# Shaping a nanobody against a ChrR-like cupin

The target is a ChrR-like cupin domain-containing protein from unclassified Candidatus Rokubacteria. The site combines strands rich in small side chains with loops carrying prolines and charged residues.

Target sequence: MTDTPPSLFVDVAGRPWQERRPGIHWKVLWEEGDRRAVLMRYAPGAAIPRHRHLGDEQIFVLEGSVTDDTGTCTRGNYARRPPGCVHAVVSPGGALVLAIMTGGTEPVETVARDARHR

Starting nanobody (VHH): QVQLQESGGGLVQAGGSLRLSCAASGTTERPTFSGWYRQAPGKEREFVATIDKNGIIEYADSVKGRFTISRDNAKNTVYLQMNSLKPEDTAVYYCAVYFIPRGSPVSVETYWGQGTQVTVSS

Every structure and outcome here is computed, and none rests on a binding measurement. Residues are numbered sequentially along each chain, not by an antibody scheme. All replacements are in the binder, and each variant is built from and compared with the best design so far, called the reference.

## p.Glu29Thr, p.Val106Asn and p.Ser107Pro

Glu29 in CDR1 forms a salt bridge with target Arg113. In CDR3, Val106 rests against target Arg116, and Ser107 grazes target Thr110 and Val111. What do p.Glu29Thr, p.Val106Asn and p.Ser107Pro do to the strength of the complex?

Nothing notable, by prediction, so the reference stays. Thr29 has no lasting partner, while Asn106 and Pro107 only brush target Val111. The lost contacts may be worth little, or the replacements may offset one another.

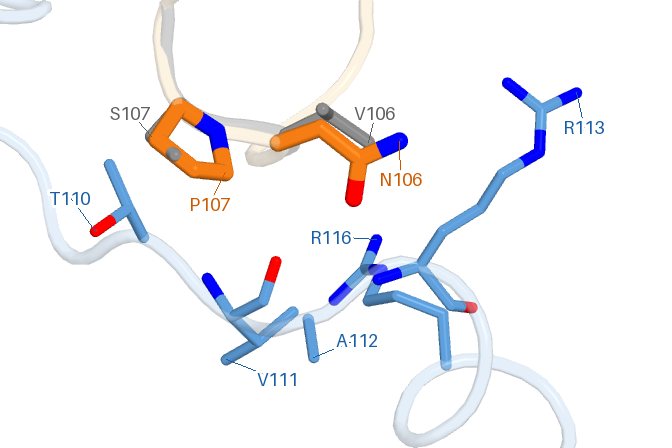
Close-up of p.Val106Asn and p.Ser107Pro, with old side chains gray, new ones orange and target residues, including Val111, Arg113 and Arg116, blue. In every panel, a dashed line is a polar contact in that particular model; only those that persist from model to model count as bonds in the text.

## p.Glu109Thr

Glu109 in CDR3 lies against target Arg113, forming a salt bridge with it and a hydrogen bond to its backbone. How would binding shift if the binder took on p.Glu109Thr?

It is predicted to strengthen, and this variant becomes the reference. Yet Thr109 makes no steady contact with the target, so its contacts do not explain the gain. Perhaps removing the glutamate lets CDR3 settle more favorably.

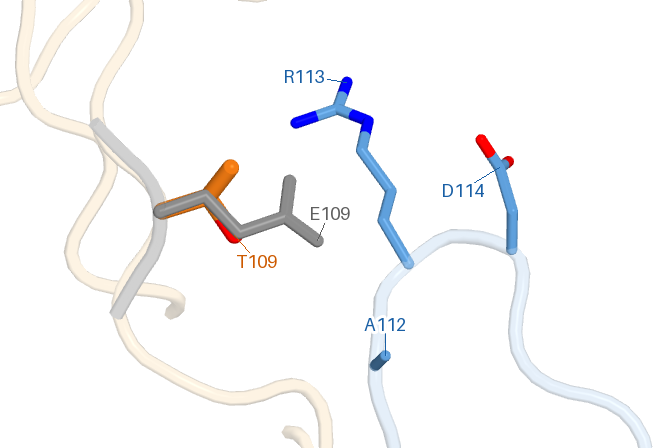
The p.Glu109Thr replacement beside target Ala112, Arg113 and Asp114.

## p.Ile56Val

Ile56 in CDR2 leans on target Thr72. True or false: would p.Ile56Val cost the binder some binding?

False; predicted binding is retained, and the reference is unchanged. Valine still reaches target Thr72, which suggests that isoleucine's extra carbon adds little.

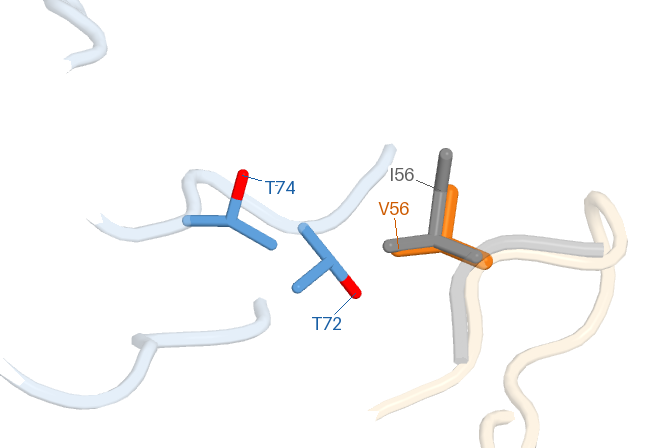
The p.Ile56Val replacement with target Thr72 and Thr74.

## p.Asp52Glu

Asp52, also in CDR2, hydrogen-bonds to target Thr72. Could p.Asp52Glu give the binder a tighter hold?

No, the predicted hold is far looser, and aspartate stays. The variant cannot be placed confidently on the target, so its contacts are unknown. Since the charge is unchanged, length is the likely problem: an extra methylene may push the carboxylate past its partner.

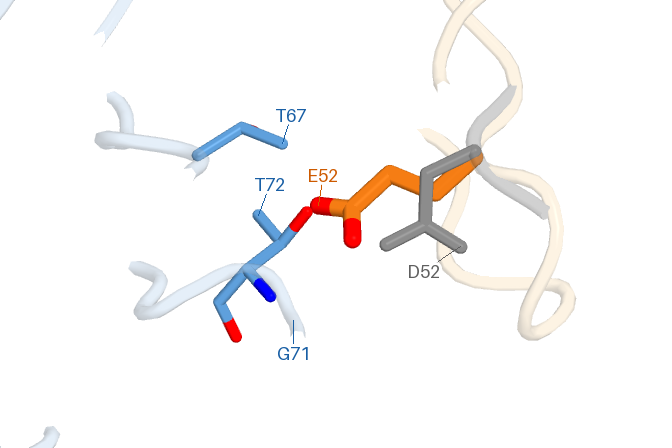
The p.Asp52Glu variant laid onto the reference pose, near target Thr67, Gly71 and Thr72.

## p.Pro105Ser

Pro105 in CDR3 shares a backbone hydrogen bond with target Val111. Rank p.Pro105Ser against the reference: which binds more strongly?

The reference does, by prediction, and it is kept. Ser105 only grazes target Arg50, and binder Val106 moves from target Arg113 to packing and backbone bonding with that same Arg50. Binder Glu29 loses its salt bridge, binder Ser104 loses its bond to target Arg50, and binder Lys64 nears the like-charged target Arg75. Proline's rigid ring probably keeps the loop in a useful shape.

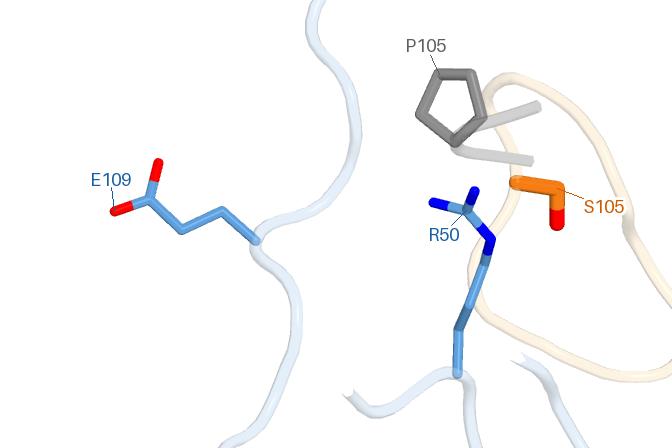
The p.Pro105Ser replacement with target Arg50 and Glu109.

## p.Asn54Ala, p.Tyr98Val and p.Ser107Ile

Asn54 in CDR2 brushes target Thr70 and Gly71. In CDR3, Tyr98 rests on target Val90, and Ser107 now shares a backbone hydrogen bond with target Val111. What do p.Asn54Ala, p.Tyr98Val and p.Ser107Ile do to the strength of the complex?

They are predicted to weaken it greatly, and none is kept. Ala54 and Val98 have no steady partners, and Ile107 merely skims target Val111. The pose shifts: binder Glu29 loses its salt bridge, and binder Glu58 trades its hydrogen bond to target Ser65 for packing. Lost aromatic bulk and lost backbone pairing may both matter, but no single replacement can be blamed.

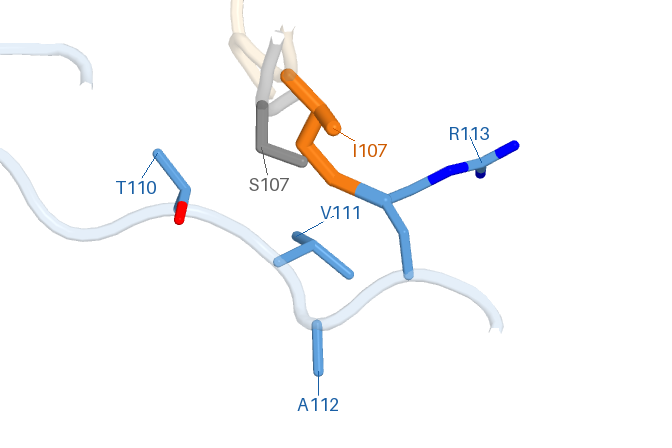
The p.Ser107Ile replacement alongside target Thr110 to Arg113.

## p.Glu29Asp, p.Thr32Lys and p.Lys53Val

In CDR1, Glu29 pairs with target Arg113, and Thr32 lightly touches target Thr67, Asp68 and Asp69. Lys53 in CDR2 has no steady contact in this reference. How would binding shift with p.Glu29Asp, p.Thr32Lys and p.Lys53Val?

It is predicted to weaken sharply, so the reference stands. No reliable pose emerges. A lysine near two aspartates sounds attractive, but it may be too long for the space threonine occupies; the other two replacements could also be responsible.

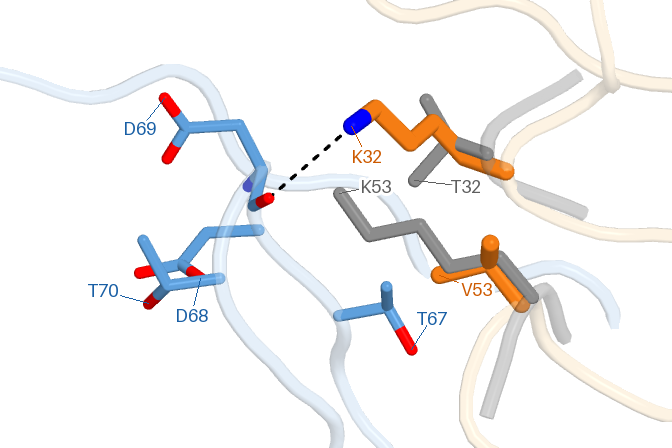
The p.Thr32Lys and p.Lys53Val replacements near target Thr67 to Thr70.

## p.Phe33Val, p.Ile56Gln and p.Tyr98Asp

Phe33 in CDR1 covers target Thr67, Val90 and Pro92. Binder Ile56 meets target Thr72, and binder Tyr98 meets target Val90. True or false: would p.Phe33Val, p.Ile56Gln and p.Tyr98Asp cost some binding?

True, the predicted loss is large, and the variant is dropped. It has no dependable pose. Together these replacements remove nonpolar surface and put a charge near a hydrophobic patch, which plausibly undermines the packing.

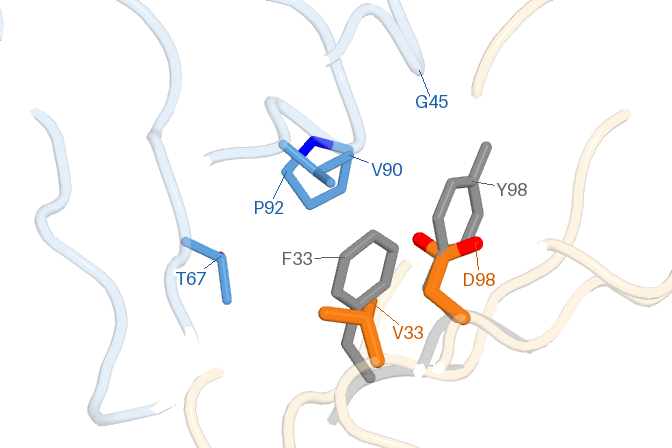
The p.Phe33Val and p.Tyr98Asp replacements laid onto the reference pose, with target Thr67, Val90 and Pro92.

## p.Ile100Tyr

Ile100 in CDR3 nestles among target Thr67, Asp68, Asp69, Ala88 and Val90. Could p.Ile100Tyr tighten the hold?

No, the computed hold is much looser, and isoleucine stays. The variant's position on the target is uncertain. A long, flat ring probably cannot fit a space that suits a compact, branched side chain.

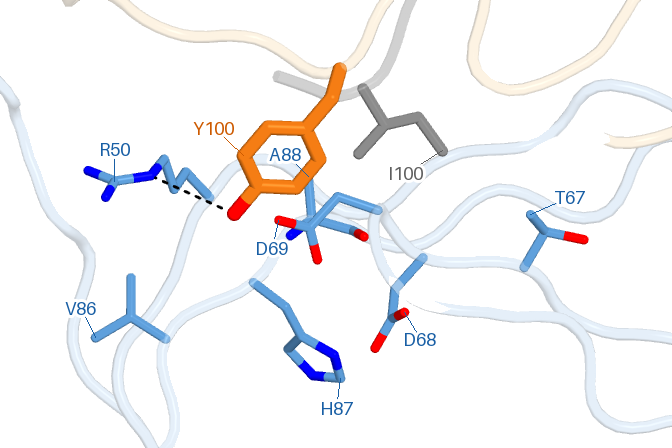
The p.Ile100Tyr replacement among target Arg50, Thr67, Asp69 and Ala88.

## p.Ile100Arg

The same Ile100 touches two acidic residues, target Asp68 and Asp69. Rank p.Ile100Arg against the reference: which binds more strongly?

The reference, by a wide predicted margin, so it remains. Again no trustworthy pose appears. Taken with tyrosine, arginine suggests that size and nonpolar fit count for more here than complementary charge.

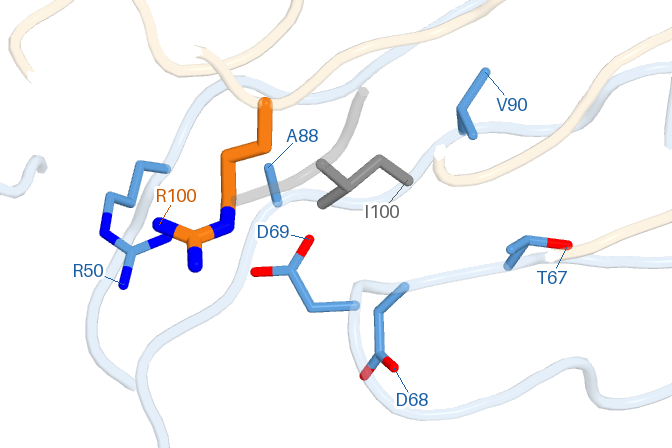
The p.Ile100Arg replacement among target Arg50, Asp68, Asp69 and Val90.

## p.Glu58Thr

Glu58 in CDR2 lies against target Gly64 and hydrogen-bonds to target Ser65. What does p.Glu58Thr do to the strength of the complex?

Nothing notable is predicted, and the reference keeps glutamate. Thr58 only brushes target Ser65 and Thr74. The hydrogen bond may bring little net benefit, perhaps because water can satisfy the same groups.

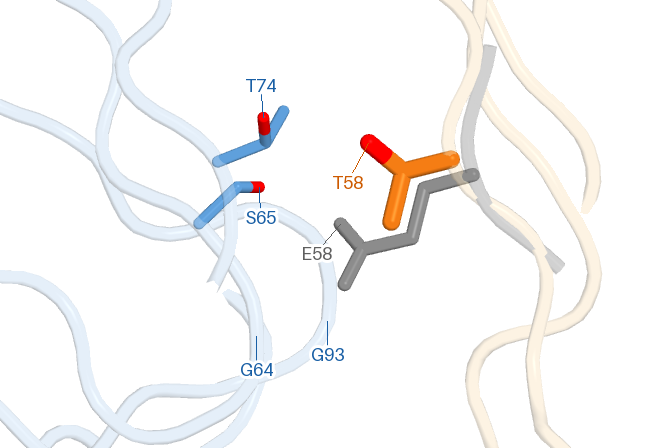
The p.Glu58Thr replacement with target Gly64, Ser65 and Thr74.

## p.Phe33Tyr, p.Asp52Gly and p.Ser107Ile

Binder Phe33 sits on target Thr67, Val90 and Pro92. Binder Asp52 bonds to target Thr72, and binder Ser107 pairs its backbone with target Val111. How would binding shift with p.Phe33Tyr, p.Asp52Gly and p.Ser107Ile?

It is expected to weaken severely, and nothing is carried forward. Without a confident placement, the cause stays open. Losing the aspartate is a suspect, given the result with glutamate, but p.Ser107Ile has now appeared in two poor variants, and the added hydroxyl could crowd the interface.

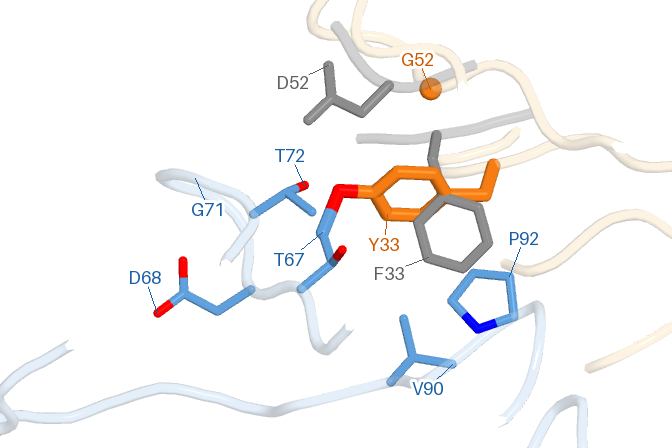
The p.Phe33Tyr and p.Asp52Gly replacements near target Thr67, Thr72, Val90 and Pro92.

## p.Tyr111Asp

Tyr111 in CDR3 rests against target Arg113. True or false: would p.Tyr111Asp cost some binding?

True, predicted binding falls, and tyrosine stays. Asp111 does form a salt bridge with target Arg113, while binder Lys64 approaches the like-charged target Arg75. The new ion pair apparently fails to repay the lost aromatic packing and the possible repulsion.

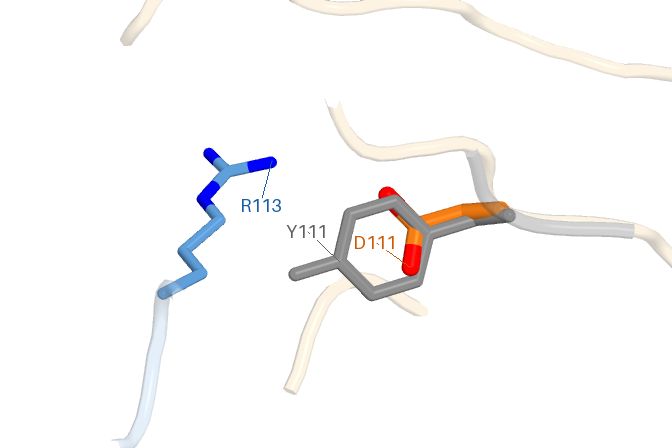
The p.Tyr111Asp replacement beside target Arg113.

## p.Phe33Leu

Consider binder Phe33 alone, with its ring on target Thr67, Val90 and Pro92. Could p.Phe33Leu give a tighter hold?

Yes, the predicted hold is tighter, and this variant becomes the reference. Leu33 keeps target Thr67 and Pro92 but releases Val90. Binder Tyr37 and Tyr98 now press on target Pro92, and binder Pro101 on target Arg50. Meanwhile the binder loses its Glu29 salt bridge and the backbone bonds from its Ser104 and Pro105. A smaller side chain that is still hydrophobic may let its neighbors close around the target's proline.

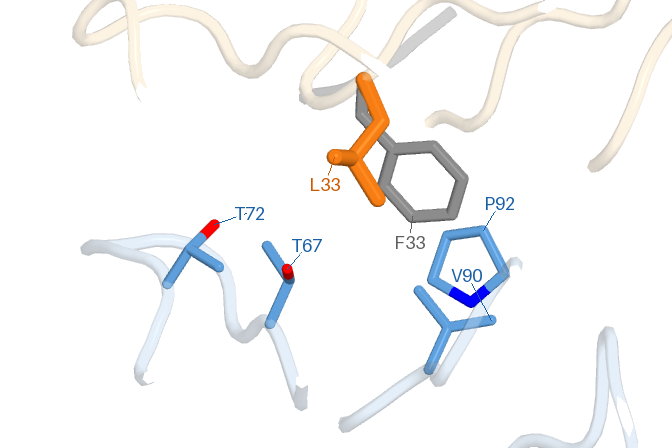
The p.Phe33Leu replacement with target Thr67, Val90 and Pro92.

## p.Glu58Asp, p.Tyr98Trp and p.Thr109Leu

Binder Glu58 touches target Gly64 and bonds to target Ser65. Binder Tyr98 covers target Val90 and Pro92, and binder Thr109 has no steady partner. Rank p.Glu58Asp, p.Tyr98Trp and p.Thr109Leu together against the reference: which binds more strongly?

The variant appears stronger in the prediction and becomes the reference. Asp58 keeps the bond to target Ser65, Trp98 lies on target Pro92, and Leu109 grazes target Arg113. The pose shifts, bringing binder Thr32 against target Asp69 and binder Asp52 against target Thr72. Binder Pro101 trades packing for a backbone bond to target Arg50, and binder Ile100 leaves target Thr67 and Ala88. A broad indole ring suits a proline surface, but the gain belongs to the three replacements jointly.

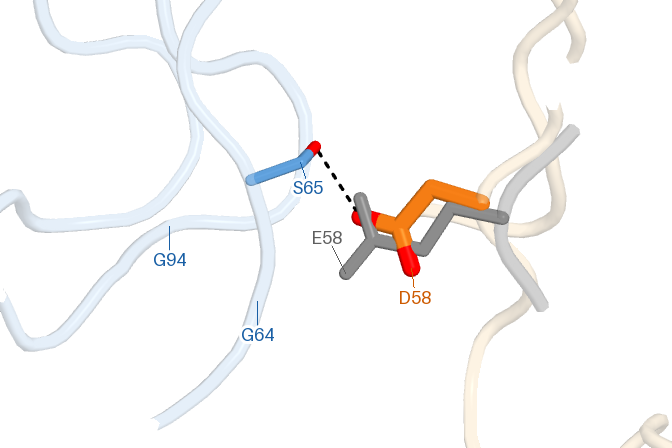
The p.Glu58Asp replacement with target Gly64, Ser65 and Gly94.

## p.Ile56Val revisited

In the shifted pose, binder Ile56 still leans on target Thr72. What does p.Ile56Val do to the strength of the complex now?

Again nothing notable is predicted, and the reference stays. Valine preserves the contact, so either branched side chain seems sufficient.

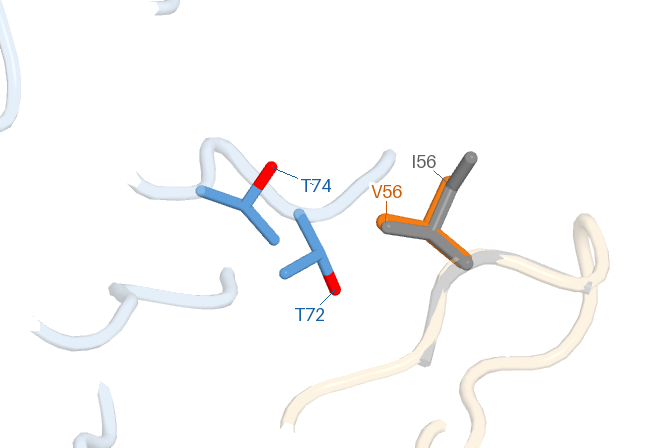
The p.Ile56Val replacement beside target Thr72 and Thr74.

## The resulting design

The best design carries p.Phe33Leu, p.Glu58Asp, p.Tyr98Trp and p.Glu109Leu, the last reached by way of threonine. It is predicted to bind far better than the starting nanobody, and its interface is modelled with confidence.

Final sequence: QVQLQESGGGLVQAGGSLRLSCAASGTTERPTLSGWYRQAPGKEREFVATIDKNGIIDYADSVKGRFTISRDNAKNTVYLQMNSLKPEDTAVYYCAVWFIPRGSPVSVLTYWGQGTQVTVSS

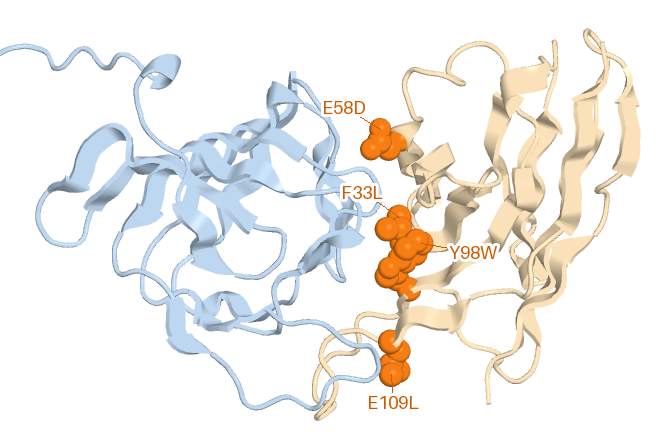
The whole final complex, with the target pale blue, the binder pale orange and side chains that differ from the start as orange spheres.

## What does this target want from a binder?

The predictions favor a close hydrophobic fit around target Pro92, supplied by binder Leu33, Tyr37, Phe47, Thr50 and Trp98. Leucine outperforms phenylalanine at binder position 33. An aromatic residue seems preferable at 98, although that position changes only in combinations.

They also favor a compact, nonpolar Ile100 against target Asp68, Asp69 and Val90, and a short, acidic Asp52 at target Thr72. Binder Pro105 appears to support the CDR3 backbone bonds to target Arg50 and Val111, and tyrosine is preferred to aspartate at binder position 111. Binder Arg102 forms a salt bridge with target Asp69, though its worth is untested.

There is more freedom at binder position 56, which accepts isoleucine or valine, and at 58, which accepts glutamate, threonine or, in combination, aspartate. Binder position 109 fares better with an uncharged residue than with glutamate.

The predictions argue against enlarging binder residues 52 or 100, loosening the loop at 105, or stripping away nonpolar packing. Nor do they reward adding acid to pair with target Arg113: on this surface, fit appears to matter more than an extra salt bridge.